The target is hydrogenase maturation factor HypA from Methanobrevibacter.

Target sequence: MHEFAMAQGIFSTVYDTAEANDAIEVTEVVIEIGRLAMLNPEQLKFMLGVMFEGEELTKNAKMIIDTIDVDIKCHNGGFEGVGDIDDSDHYAPMILCPKCESHRVEVINGKDITVRSISIEKEDDESEE

Starting minibinder: PKRYEIIPLKMDDALYTEKEAKRRKRELEREIKRRGLKNRVVDIYDLAPGIYRVLVSKIRELN

The two are predicted to dock like this:
């Protein structure tokens, strides 16, 4: 299932990054989901939540999901901004220019899922005053 | 406690041996220095025995 495989990849990135930086706890993770990522954000959030709860390092992490709009450039009229999403077919969503309803648009942003930031706490005995 | 924010900047999908990962890390560190970039870390992660990934992140203290 695409959501599960994606969730595993995101979780591994968070976990491995925190460990590589000597974290004792992950406190917050911010994830960006583009509206064209072709994933159910609520299902992704649920799976990540289960994975976070399964590890001491991440079990108390606050997860923030930020859904981002699809930015387009219209080649018909030159409009640049947020495109209209026609998602009547889940497997073939289409992006329209909101000014002229043209399909001749270039997607600039909003197709991907990324880890925006990972907040950690570290133990630092060497800097004790 | 000390708190930090880590912002992944470049996620490398390539898989490396340990020797390759160390070489890639040095290449990235040299590029970071050449470009004068600050607050960058290059980390090597083990995915399985003998298999590694390399990630470039921005890191900053929150306190």
């Amino acid at each position: 299932m695409h959501e599960f495989a994606m969730a595993q990849g995101i979780f591994s990135t968070v976990y491995d990054t925190a460990e590589a930086n000597d974290a004792i706890e992950v406190t917050e993770v911010v994830i960006e989901i583009g509206r064209l990522a072709m994933l159910n954000p609520e299902q992704l959030k649920f799976m990540l939540g289960v994975m976070f709860e399964g590890e001491e390092l991440t079990k108390n992490a606050k997860m923030i999901i930020d859904t981002i709009d699809v930015d387009i450039k219209c080649h018909n009229g030159g409009f640049e901004g947020v495109g209209d999403i026609d998602d009547s077919d889940h497997y073939a969503p289409m992006i329209l220019c909101p000014k002229c309803e043209s399909h001749r648009v270039e997607v600039i942003n909003g197709k991907d899922i990324t880890v925006r930031s990972i907040s950690i706490e570290k133990e630092d005995d060497e800097s004790e005053e | 406690p000390k708190r930090y924010e880590i912002i992944p900047l470049k996620m490398d999908d390539a898989l490396y041996t340990e020797k390759e990962a160390k070489r890639r890390k040095r290449e990235l560190e040299r590029e970071i220095k050449r470009r004068g970039l600050k607050n960058r870390v290059v980390d090597i992660y083990d995915l399985a025995p003998g298999i590694y990934r390399v990630l470039v992140s921005k890191i900053r203290e929150l306190n």

All structures and binding outcomes here are computed predictions, not measurements.

What does K to Y at position 2, in the binder's first strand, do?

Result: The swap is expected to hurt. K2 forms a backbone hydrogen bond with target K122, whereas the mutant cannot be placed reliably. Tyrosine could make the same bond, so the contacts leave the loss unexplained.

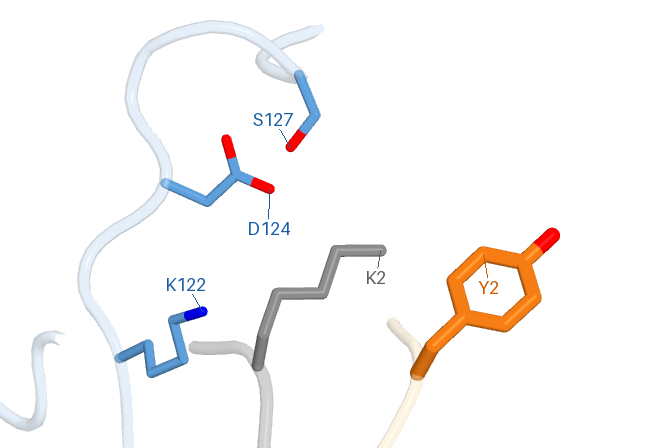
K to Y at position 2, laid onto the parent's pose, with the old side chain gray, the new orange and target K122, D124 and S127 blue. Here and below, any dashes link polar atoms that lie close in one sampled model; the text counts only contacts that most of the models share.

What about P to G at position 8, K to E at 19 and P to N at 49?

Result: This mutant is predicted to be neutral, so the parent sequence stays. In the first strand, G8 trades proline's contact with target V115 for a backbone hydrogen bond to R116, plausibly because glycine has the amide hydrogen that proline lacks. Binder positions 19 and 49 make no lasting target contact.

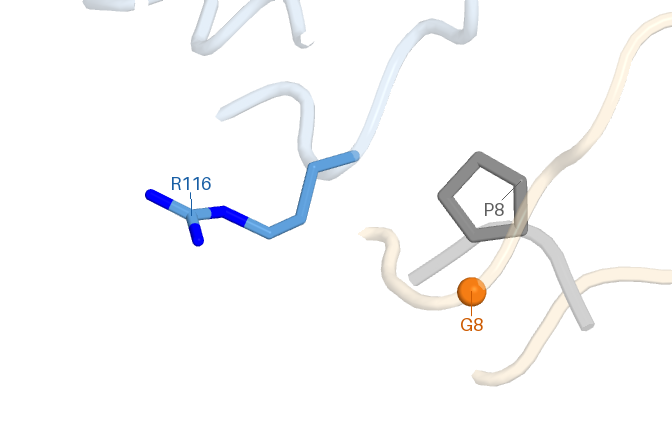
P to G at position 8 near target R116, with the old binder laid onto the new pose.

How do E to L at position 5, P to Y at 8 and Y to R at 45 fare?

Result: Together they are predicted to be deleterious. The original strand residues touch target S117, V115 and D16/A20, respectively. The mutant has no dependable placement, and no single swap can be blamed.

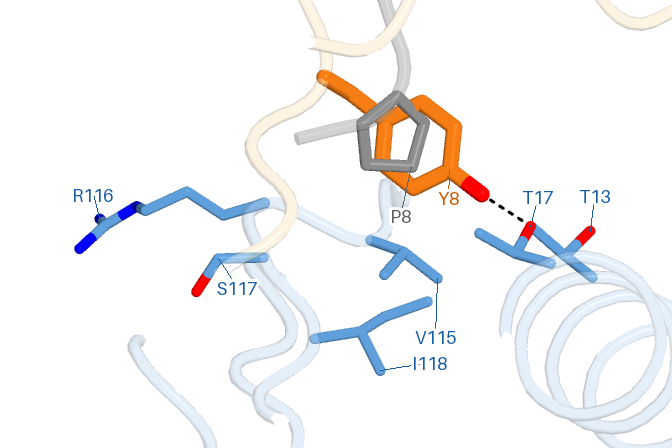
P to Y at position 8, near target T13, T17 and V115.

What follows from R to D at position 3?

Result: Binding is expected to suffer. R3, in the first strand, lies against target E121. Aspartate may repel that glutamate, though the mutant's binding geometry is uncertain.

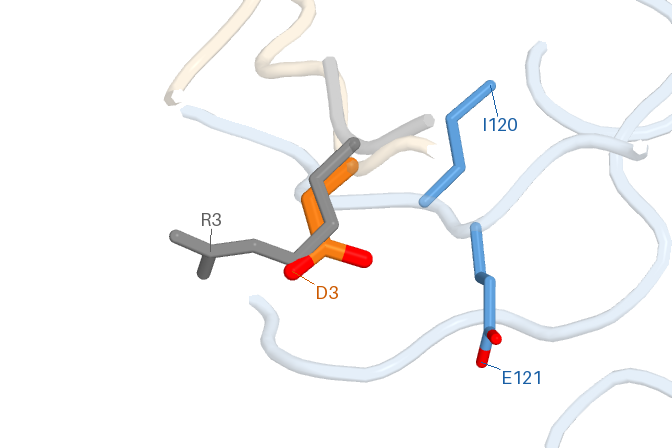
R to D at position 3, beside target I120 and E121.

What if P to I at position 1 joins E to W at 5 and I to E at 6?

Result: The combination is expected to hurt, and its placement is unresolved. In the parent sequence, P1 meets target E121, E5 meets S117, and I6 nestles against T17, N21 and I120. Burying a charge at position 6 may be costly, but that swap is not tested alone.

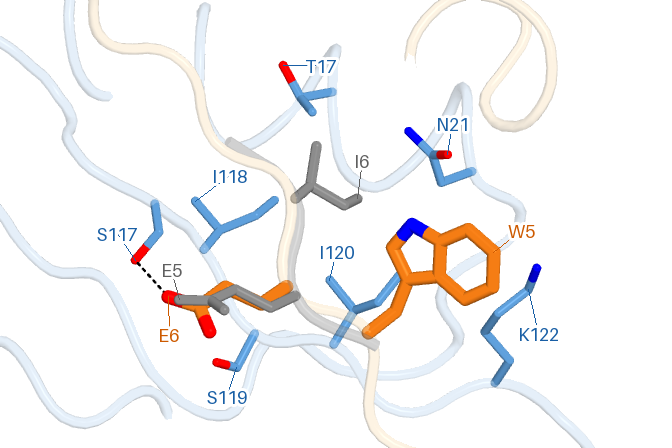
I to E at position 6 and E to W at 5, near target T17, N21, S117 and I120.

Does I to V at position 7 matter?

Result: The prediction is neutral, and I7 stays. Either side chain only grazes target R116 and S117 from the first strand.

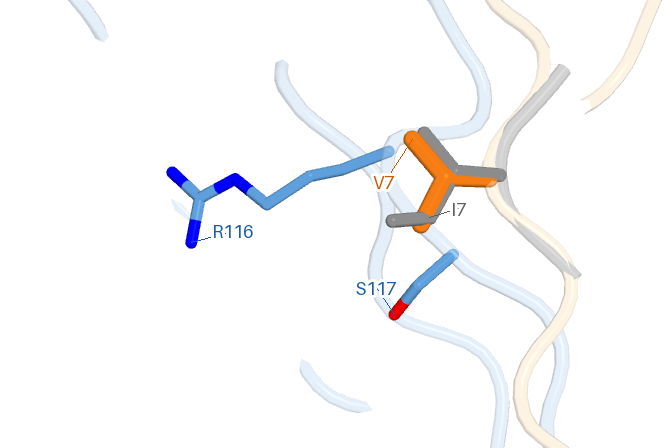
I to V at position 7, beside target R116 and S117.

What about D to I at position 43, in the second strand?

Result: No real change is expected, and the swap is not kept. Isoleucine retains contact with target A20 but gives up aspartate's hydrogen bond to N21, suggesting that bond is dispensable.

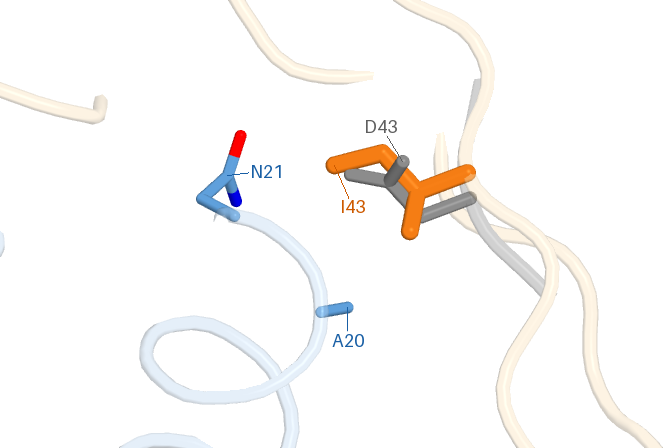
D to I at position 43, beside target A20 and N21.

How does Y to V at position 45, on the same strand, fare?

Result: It is expected to help greatly, and this mutant becomes the parent sequence. Y45 rests on target D16 and A20, while V45 meets S12, T13 and D16 of the same helix. Backbone hydrogen bonds appear from binder D46 to target D16 and binder K2 to target D124. The smaller, strand-favoring valine may let the sheet settle closer.

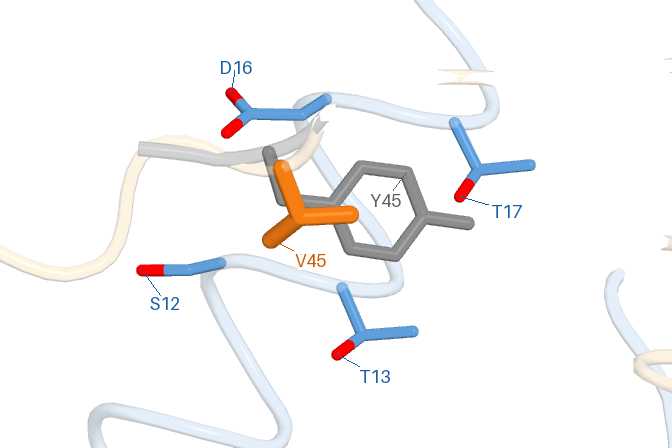
Y to V at position 45 near target S12, T13 and D16, with the old binder laid onto the new pose.

What comes of K to F at position 2, E to L at 5 and V to L at 45?

Result: The mutant is predicted to be deleterious. Positions 2 and 5 keep their contacts, while L45 touches target T13 and D16 but loses S12. Leucine may fit the helix less well, although the other swaps could contribute.

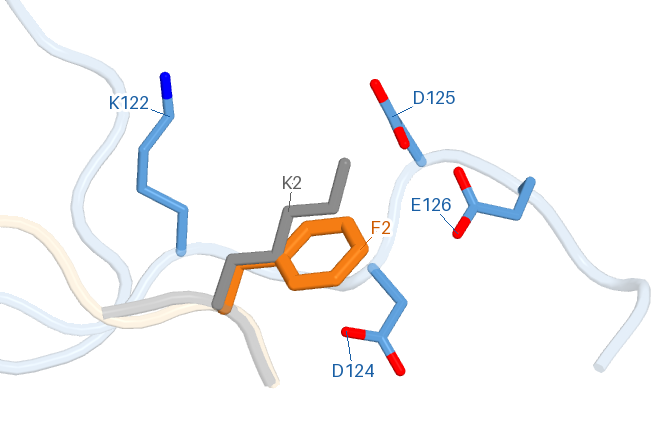
K to F at position 2, near target K122 and D124.

What does D to H at position 46, in the second strand, do?

Result: The swap is predicted to be beneficial and joins the parent sequence. Both residues hydrogen-bond to target D16 through the backbone, so the gain may come from removing a negative charge near that aspartate.

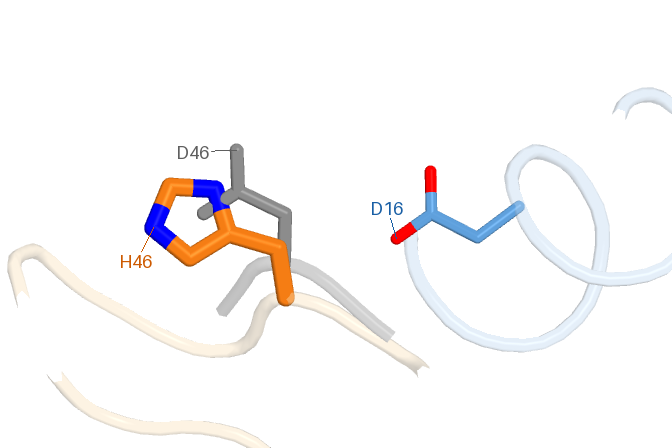
D to H at position 46, beside target D16.

How about I to T at position 7?

Result: It is expected to make little difference and is set aside. Polar threonine, like isoleucine, merely brushes target R116 and S117.

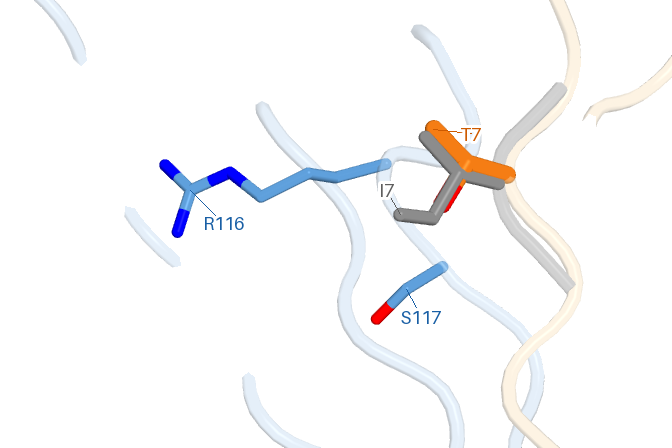
I to T at position 7, beside target R116 and S117.

What happens with P to H at position 1, Y to H at 4 and H to R at 46?

Result: These swaps are expected to hurt badly. H1 adds contacts with target I24 and D124, H4 still meets I120 and K122, and R46 still bonds to D16, while binder R3 leaves target E121. This hardly explains so large a loss, though histidine may cover the nonpolar target I120 less well than tyrosine.

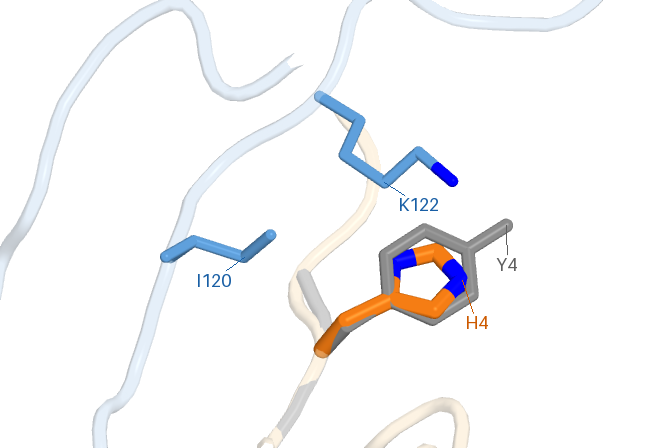
Y to H at position 4, beside target I120 and K122.

What about I to V at position 6, P to I at 8 and D to A at 43?

Result: The set is predicted to be beneficial and enters the parent sequence. V6 trades target T17 for side-chain contact with I118. I8 reaches target T17, keeps V115 and adds a backbone bond to R116, apparently extending the strand pairing. A43 loses the hydrogen bond to target N21, but binder S57 gains one, and binder V41 meets target A20. No swap can be credited alone.

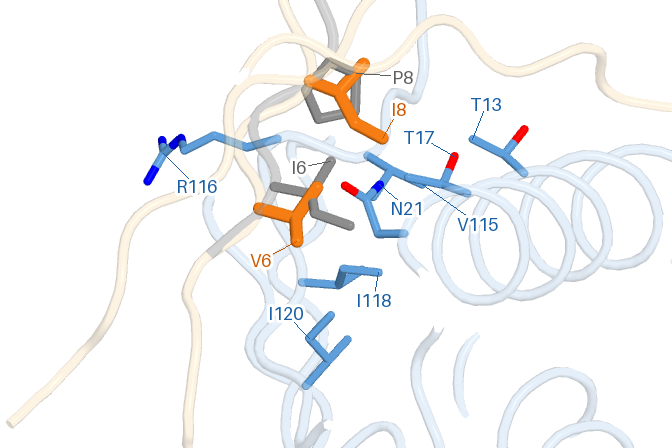
I to V at position 6 and P to I at 8, near target T17, V115, R116 and I118.

How do P to M at position 1, D to S at 13 and I to S at 59 fare?

Result: The predicted effect is neutral, leaving the parent sequence unchanged. M1 exchanges target E121 for I24 and a backbone bond to D124. Loop position 13 has no stable contact, and third-strand S59 largely loses isoleucine's contact with target N21.

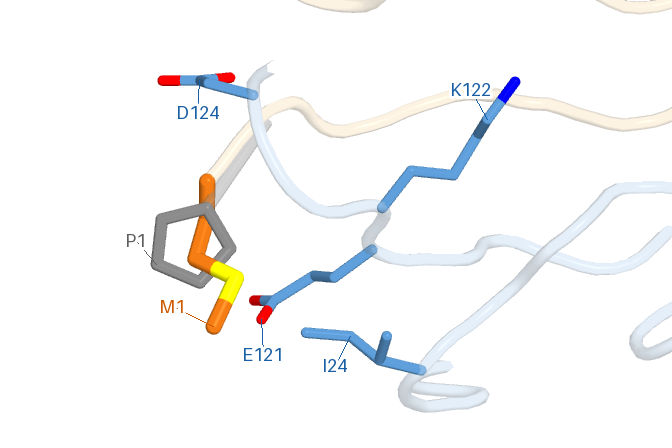
P to M at position 1, near target I24, E121 and D124.

What follows from I to K at position 8, V to A at 41 and I to V at 59?

Result: A strongly deleterious effect is predicted. K8 loses isoleucine's contacts with target T17, V115 and R116. A41 still meets target A20 and N21, while V59 scarcely reaches N21. A charge probably suits the partly nonpolar site at position 8 poorly, but the swaps are not separated.

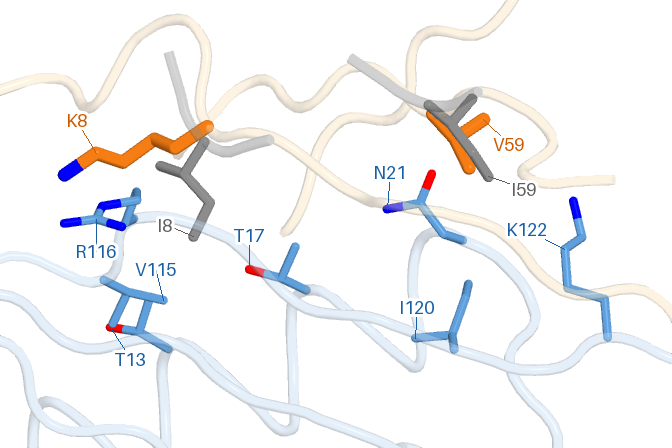
I to K at position 8 and I to V at 59, near target T17, N21 and V115.

Does K to F at position 10, in a binder loop, matter?

Result: It is predicted to be neutral and is not carried forward. Lysine only skims target N109, and phenylalanine finds no steady partner.

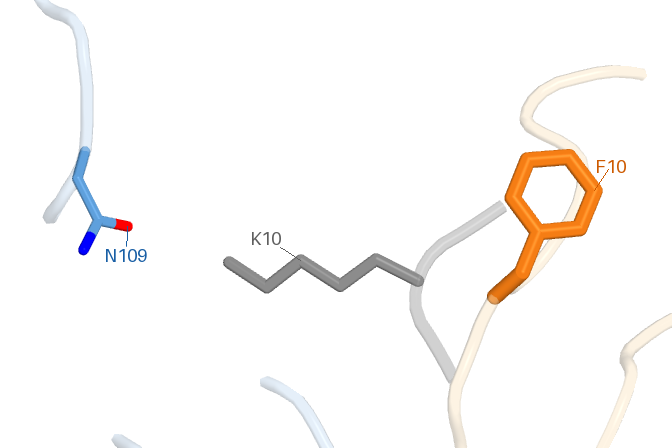
K to F at position 10, near target N109.

What does I to H at position 8 do?

Result: This swap is expected to hurt greatly. H8 keeps the contacts with target T17, V115 and R116, and even adds a hydrogen bond to T17. The contacts do not explain the loss, but burying a polar ring may cost more than that bond repays.

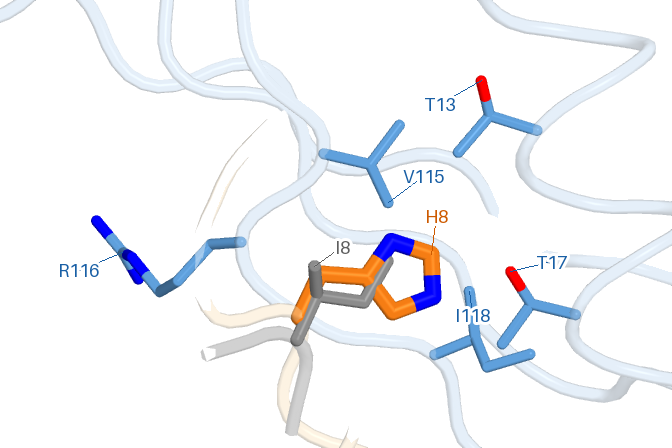
I to H at position 8, near target T17, V115 and R116.

The best design carries V6, I8, A43, V45 and H46, and is predicted to bind far better than the start: PKRYEVIILKMDDALYTEKEAKRRKRELEREIKRRGLKNRVVAIVHLAPGIYRVLVSKIRELN

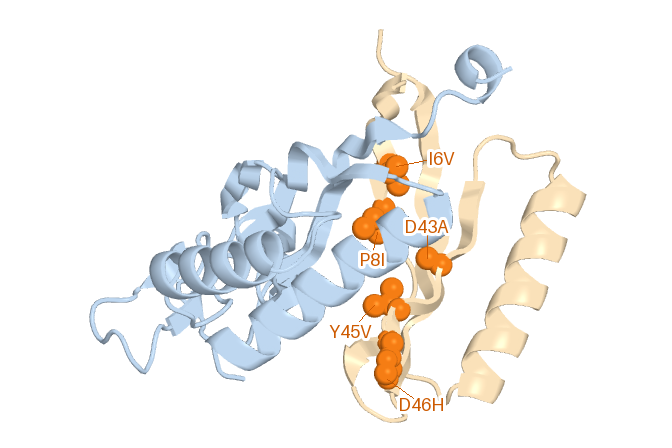
The final complex, with the target pale blue, the binder pale orange and side chains that differ from the start as orange spheres.

The predictions favor a binder whose first strand pairs through the backbone at positions 2, 4, 6 and 8 with target K122, I120, I118 and R116. Along it, they favor keeping K2, R3 and probably Y4, with branched aliphatic residues at 6 and 8. Against the target helix, they favor compact valine at binder position 45 and histidine over aspartate at 46, while binder V41, S57 and I59 gather around target N21. Binder positions 7, 10 and 43 tolerate the swaps tried.

In the binder, the predictions argue against tyrosine at 2 or 45, aspartate at 3 or 46 near the target's acidic residues, and histidine at 8. Charges at 6 and 8 also look unfavorable, though that evidence comes only from combined swaps.